Substitutions in a minibinder against a Microbacterium 2'-5' RNA ligase family protein

The target, a 2'-5' RNA ligase family protein from Microbacterium: MSTNVESWVPGLGSRKDGGVISVEVLPDAATDALARAAWQRLIDAGLPSAGRHTGESNRPHITVAVRDSPDLDKLADLADLLPLTLRLGGVLLFPRSGQAVVSWQVIVTAPLAEFHRRVAAALGPADERYAHTAPDDWTPHVTMARRVRLADLGAAVEAIDLSPHVGEVTGLRIWNATSRTVTTLR

The starting binder, 63 residues long: MKFTREELLDILDELFELNYDFFEEMSKEKFVSKLKSAFGSFFDKFSKQDLKDIYELYREYLR

Co-folded model of the target and the binder:
Amino acid sequence: MSTNVESWVPGLGSRKDGGVISVEVLPDAATDALARAAWQRLIDAGLPSAGRHTGESNRPHITVAVRDSPDLDKLADLADLLPLTLRLGGVLLFPRSGQAVVSWQVIVTAPLAEFHRRVAAALGPADERYAHTAPDDWTPHVTMARRVRLADLGAAVEAIDLSPHVGEVTGLRIWNATSRTVTTLR
Amino acid sequence: MKFTREELLDILDELFELNYDFFEEMSKEKFVSKLKSAFGSFFDKFSKQDLKDIYELYREYLR
Repeated sequence: MSTNVESWVPGLGSRKDGGVISVEVLPDAATDALARAAWQRLIDAGLPSAGRHTGESNRPHITVAVRDSPDLDKLADLADLLPLTLRLGGVLLFPRSGQAVVSWQVIVTAPLAEFHRRVAAALGPADERYAHTAPDDWTPHVTMARRVRLADLGAAVEAIDLSPHVGEVTGLRIWNATSRTVTTLR
Repeated sequence: MKFTREELLDILDELFELNYDFFEEMSKEKFVSKLKSAFGSFFDKFSKQDLKDIYELYREYLR
């Protein structure tokens, strides 16, 4: 009974094998292009960039939730809540040990906050190690660069050259960090 | 080695983004255990040298 006879749905991740699951939303094509252009400007400046990884799954995204082996069945209905307005603001920094993650800030609008709460409710409580994605603790962002030395932050901010922007969240996907697979829901 | 230094750094960045336990200092044995728990069968792709290299990179991030 552990064979392929169970309801394995291509693209929904591996519920039977479990894993660390990241629920991600994706920006519209125009916003995606702006983020990728910023990634390229970082590369051209000789700085760290999220764009240096050439895998097909590597694209601008916003992490909504992380869970261990969640029940993914309820996420399909949440894809129907998209599209949603996406408001991007300034530069957001997550500093650590003389370096920082440099990101494009996502502004939490009421509809986006509601979508986030719906995802969190569908997946159930997060373990403490994923608390940074919980309601009231969530700092949504599109990553521009990791491991930027503090001395290079000025150059990094200049290179990303991003302005406040309004677009849409149009996609929903599941990243299974354990199996290293992507499941597209929208 | 199965992974380049850049690939190990990308994996480490992902671990820090997904799981805040990795912000805490830990022994190599505990780190390897948590890495195995996080990656399941994908963990089997790490050579012994990869595990030494990624732990060294992890320690550098915490300094």

The site combines strand residues, including target V66, R96, W175 and R180, with loops carrying S97, R129 to H132, R146, R147 and T178. The binder meets this arginine-rich surface mainly with its acidic first helix and the following loop, with further contacts from helices 2, 3 and 4. All structures and binding outcomes here are computer predictions, not measurements. Each design is made from, and compared with, the best one so far, called the working design.

After R63A, predicted affinity is about the same. The binder's terminal arginine only grazes target S97, which suggests there is little to lose by shortening it, although the alanine design cannot be placed reliably on the target. R63 stays.

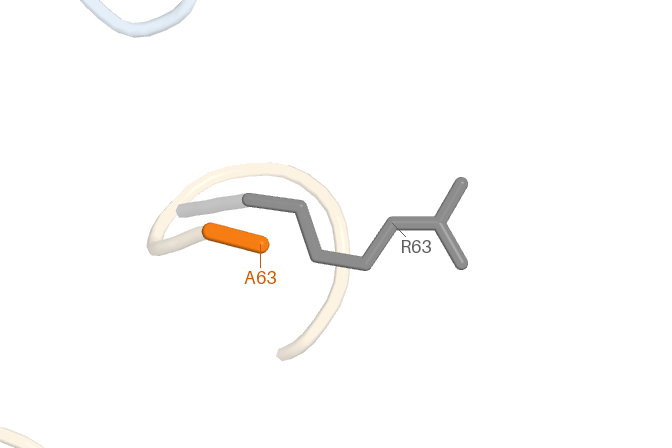
R63A, with the old side chain gray and the new one orange; target residues, blue in close-ups, are too distant to be drawn here. These views use one predicted model apiece and draw its polar contacts as dashes; a bond that most other predictions lack is treated as absent in the text.

As a result of D13S+L18V, predicted affinity decreases. On helix 1, D13 lies against target R146 and R147 and forms a salt bridge with the latter, while L18 rests on target V66. Serine removes the charge and valine shortens the hydrophobic reach. Either could be responsible, and there is no dependable model of the new complex. Neither is kept.

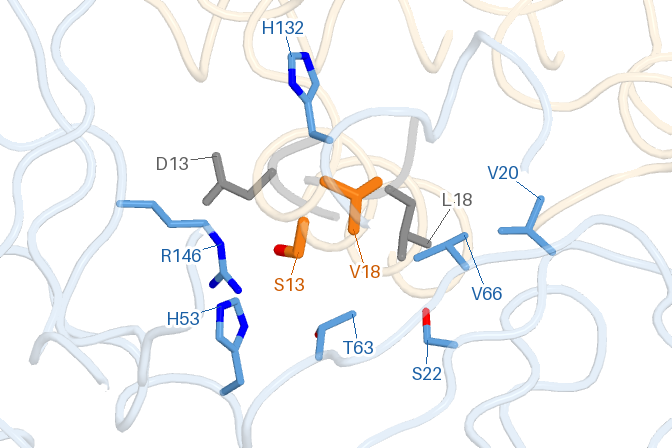
D13S+L18V, with target residues including V20, V66, H132 and R146.

For E14V, the affinity prediction is down. Binder E14, also on helix 1, hydrogen-bonds to target W175 and pairs with the charge of R180. Valine can do neither, a likely reason for the loss, though its own placement is uncertain. E14 stays.

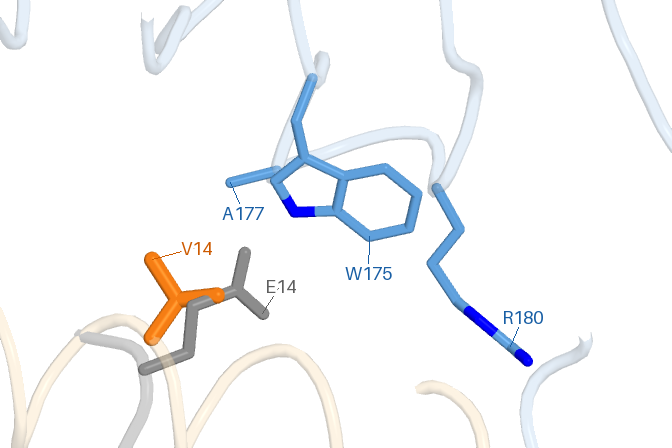
E14V, with target W175, A177 and R180.

The binder bearing N19S outperforms the working design in predicted binding. In the loop after helix 1, asparagine touches target R129 and Y130, and serine keeps the Y130 contact. Nearby, binder L18 reaches target V20, binder Y20 reaches target A131, and binder F23 gains a backbone hydrogen bond with target R96, while binder D13 loses its packing against target R147. The smaller residue may let the loop settle more closely. N19S is carried forward.

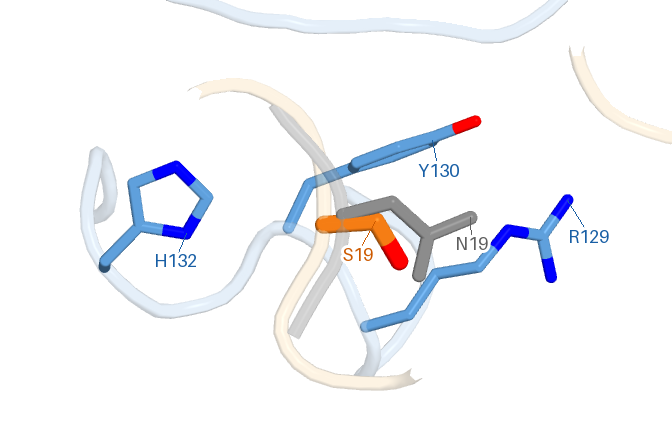
N19S, with target R129, Y130 and H132.

Were the binder to take on Y20Q+F42W, the expected result would be weaker binding. Loop residue Y20 shares a backbone-to-backbone hydrogen bond with target R129 and lies against R129, A131 and H132, while F42, on helix 3, leans on target R180. Losing the tyrosine ring or fitting in the larger tryptophan could each cost something, but the new complex is too uncertain to say. Both are dropped.

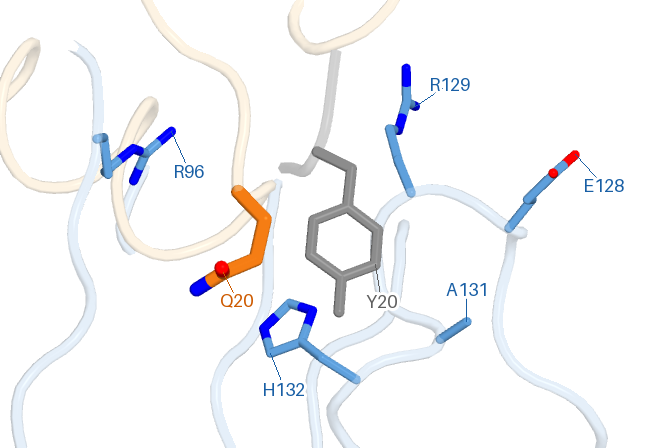
Y20Q, with target R96, E128, R129, A131 and H132.

Checked in silico, F23V looks like a wash. Loop residue F23 rests against target R96 and makes a backbone hydrogen bond with it, whereas valine hardly reaches it. Binder F16 picks up contact with that arginine and binder R63 gains a backbone hydrogen bond with target S97, while binder L18 loses target V20. These shifts may offset one another. The working design is unchanged.

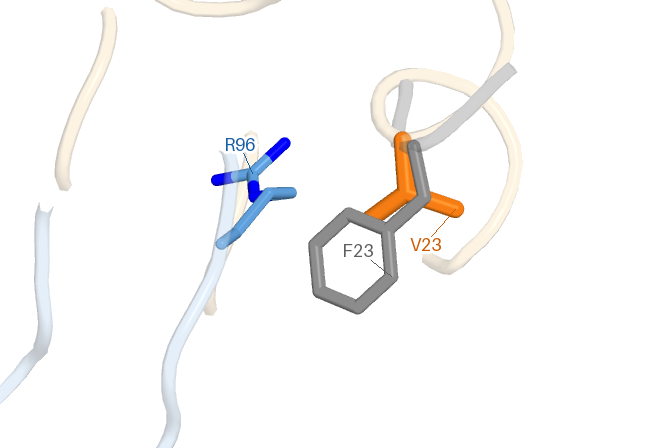
F23V, with target R96.

After F23Y, predicted affinity is higher. Tyrosine keeps a ring against target R96, though without the backbone hydrogen bond. On helix 1, E6 and D10 gain salt bridges to target R147, and binder D13 closes against it again. This acidic cluster plausibly helps, but the contacts do not explain how a hydroxyl at position 23 brings it about. F23Y joins the working design.

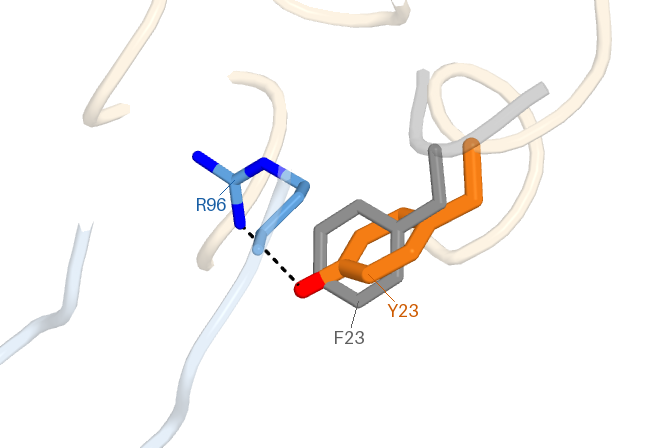
F23Y, with target R96.

As a result of G40Y, computed affinity falls sharply. G40 sits in the loop between helices 2 and 3, just brushing target T178. Glycine allows tight turns and takes little room, so a bulky ring may distort the loop or crowd the target, though no reliable bound arrangement emerges to confirm either. G40 stays.

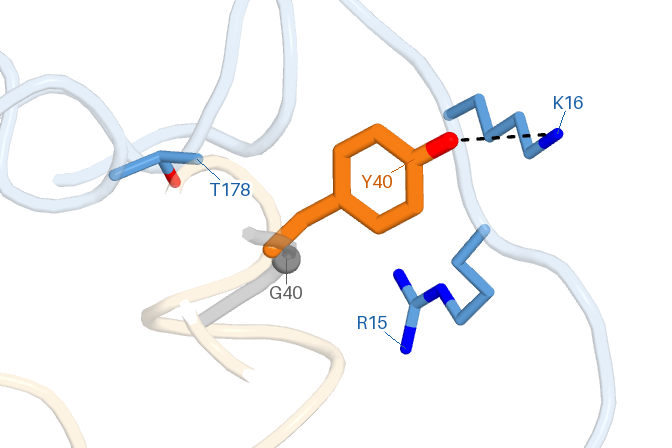
G40Y, with target R15, K16 and T178.

For A38V, the affinity prediction is up. This helix 2 position retains its backbone hydrogen bond with target T178, and valine adds contact with target V20. Its two extra methyl groups probably extend the hydrophobic patch that binder L18 forms there. A38V is carried forward.

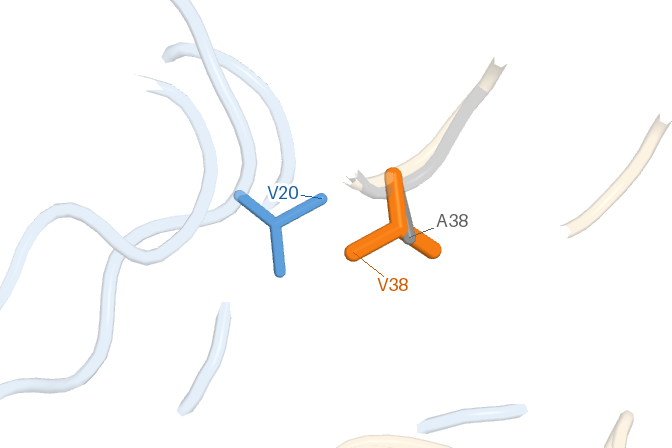
A38V, with target V20.

The binder bearing L18T falls far short of the working design in predicted binding. Leucine sits against target V20 and V66, whereas threonine only skims those valines and target R129, Y130 and H132. A shorter, more polar side chain seems to leave this hydrophobic spot underfilled. L18 stays.

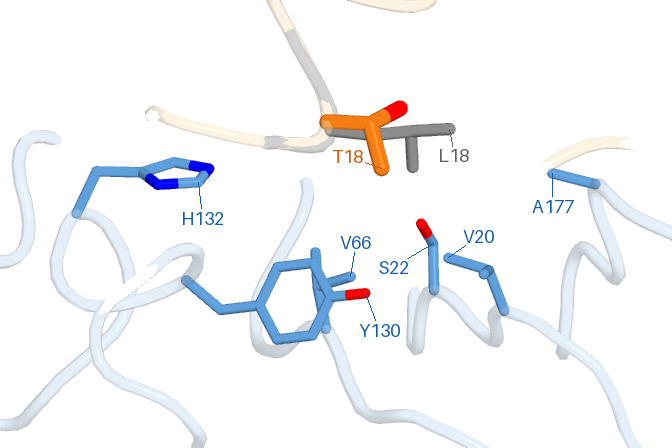
L18T, with target residues including V20, V66, Y130 and H132.

Were the binder to take on S19Y+Y20D, the modelled result would be a large loss of binding. Position 19 leaves target R129 and Y130 for V20. Aspartate at position 20 still touches target R129, but gives up the backbone hydrogen bond and the contacts with A131 and H132. Binder E17 and D21 also lose contacts, suggesting a disturbance along this stretch that new contacts from binder E6 and F39 cannot repay. Neither substitution is kept.

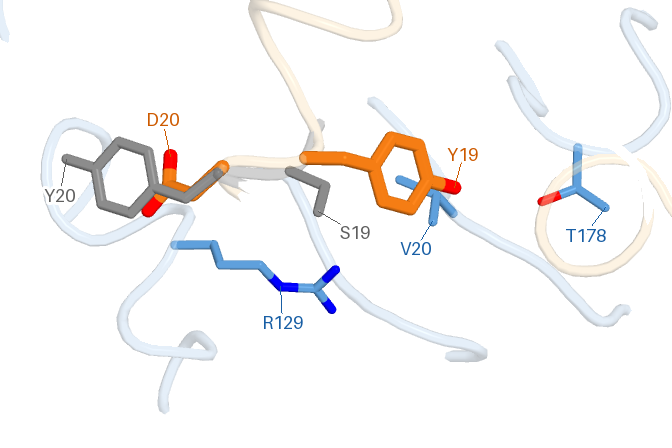
S19Y+Y20D, with the old binder laid onto the new pose beside target V20, R129 and T178.

Checked in silico, L18N+V38L looks like a major downgrade. Both original residues touch target V20, and binder L18 also covers target V66. Asparagine would bring a polar amide to these nonpolar side chains, and leucine may be too large at position 38. The new complex is poorly defined and the two effects cannot be separated. Both are dropped.

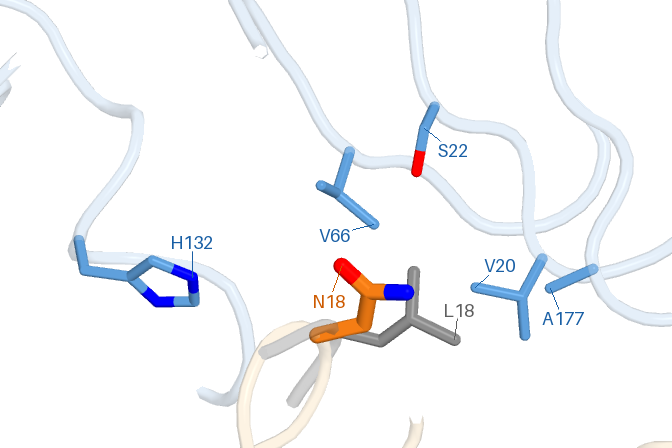
L18N, with target V20, S22, V66, H132 and A177.

After I11Y+F39Y, predicted affinity is higher. On helix 1, I11 has no consistent contact with the target, and its replacement lightly touches target R180. On helix 2, F39 only skirts target A177, T178 and R180, while tyrosine settles against A177. Tyrosine's ring and hydroxyl may suit this partly polar region, but neither substitution can be credited alone. Both are carried forward.

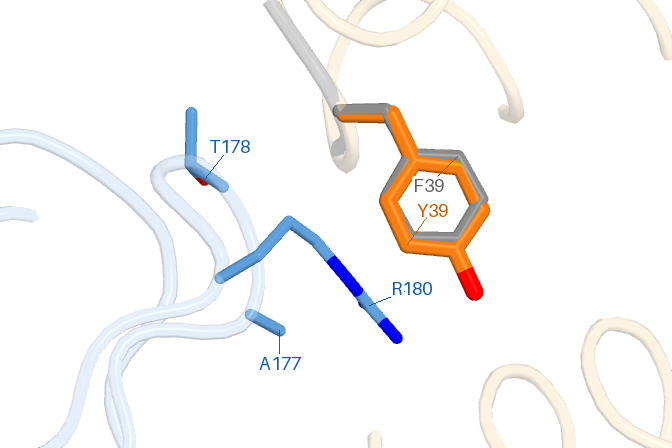
F39Y, with target A177, T178 and R180.

As a result of Y61E, predicted affinity decreases. On helix 4, Y61 lies against target R147 and makes a backbone hydrogen bond with target S97. Glutamate loses that bond and forms a salt bridge to R147, but binder E6 and D10 lose their bridges to the same arginine, and binder D13 loses its packing there. The new acid may compete with the existing ones, at a cost that fresh hydrogen bonds from binder E17 to target H61 and T63 do not cover. Y61 stays.

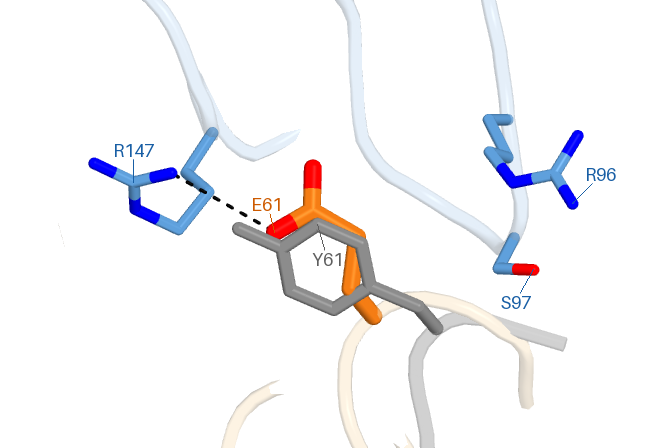
Y61E, with target R96, S97 and R147.

For S19N+V38A, the affinity prediction is steeply down. Both positions return to their starting residues. Alanine keeps the backbone hydrogen bond with target T178 but loses V20, and asparagine again touches target R129 as well as Y130. Binder L18 also loses target V20, binder Y20 loses target A131, and binder F16 loses target R96. This largely mirrors the earlier gains from the two single substitutions, and S19 and V38 remain.

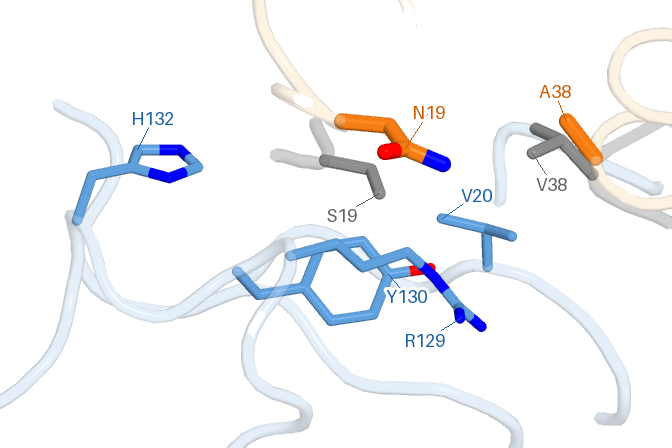
S19N+V38A, with target V20, R129, Y130 and H132.

The binder bearing E17I+Y20G is predicted to underperform the working design by a wide margin. At position 17 on helix 1, isoleucine still touches target R146, but lacks glutamate's salt bridge to it and the backbone hydrogen bond with target H132. Glycine at position 20 retains only faint contact with target R129 and H132, and binder D21 loses its salt bridge to target R129. Lost charge pairing and a looser loop probably both matter. Neither substitution is kept.

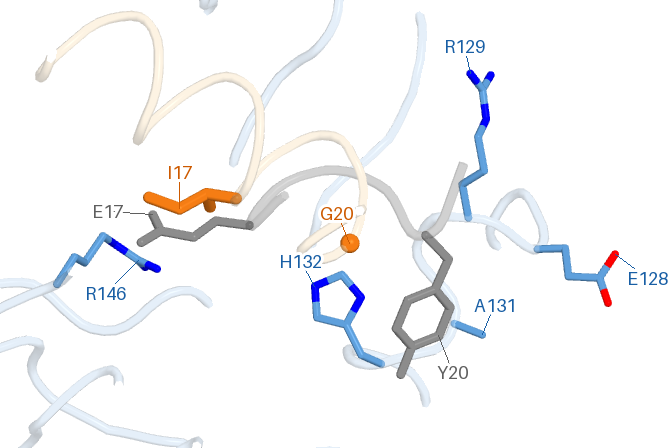
E17I+Y20G, with target E128, R129, A131, H132 and R146.

Were the binder to take on Y20G+Y61D, much weaker binding would be expected. Glycine again gives up the hold on the target's R129 to H132 loop. Aspartate at position 61 stays against target R147 and bridges to R96, but loses the bond with S97. The binder shifts on the target, and its E6 and D10 lose their salt bridges to target R147. Either substitution could drive the loss, and both are dropped.

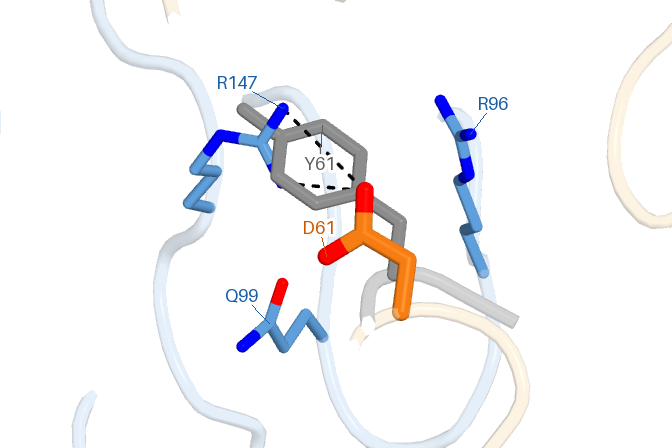
Y61D, with the old binder laid onto the new pose beside target R96, Q99 and R147.

The best design overall carries I11Y+N19S+F23Y+A38V+F39Y. Its interface is modelled with confidence, and its predicted binding is far better than that of the starting binder.

Its sequence: MKFTREELLDYLDELFELSYDFYEEMSKEKFVSKLKSVYGSFFDKFSKQDLKDIYELYREYLR

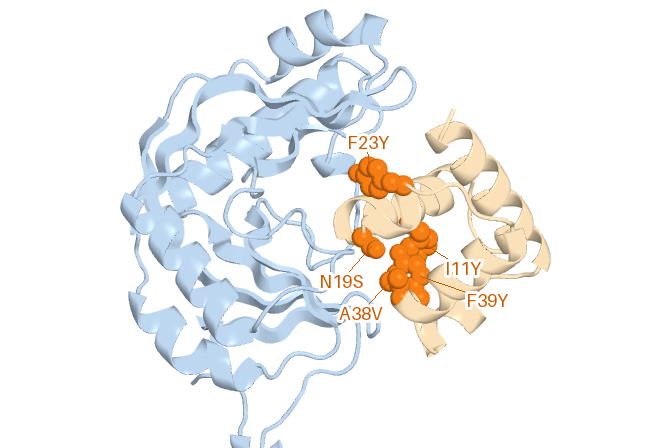
The final complex, with the target pale blue, the binder pale orange and the side chains that differ from the start as orange spheres.

The predictions favor an acidic first helix facing the target's arginines, with binder E6, D10 and D13 around target R147, binder E14 at target R180 and W175, and binder E17 at target R146. They also favor nonpolar cover for target V20 and V66, supplied by leucine at binder position 18 and, over V20, by valine at 38. In the binder loop, they favor a small serine at 19 and tyrosine at 20, with D21 pairing with target R129, although Y20 is only ever replaced alongside another residue. Tyrosine is also preferred at binder positions 23 and 61, and at 11 and 39 as a pair, though Y23 and Y11 are not among the firm contacts of the final complex.

The predictions weigh against shorter or polar residues at binder position 18, a bulky ring in place of G40, and removing the acids of helix 1. They also weigh against an acid at 61, where a new salt bridge comes with the loss of those that binder E6 and D10 already make.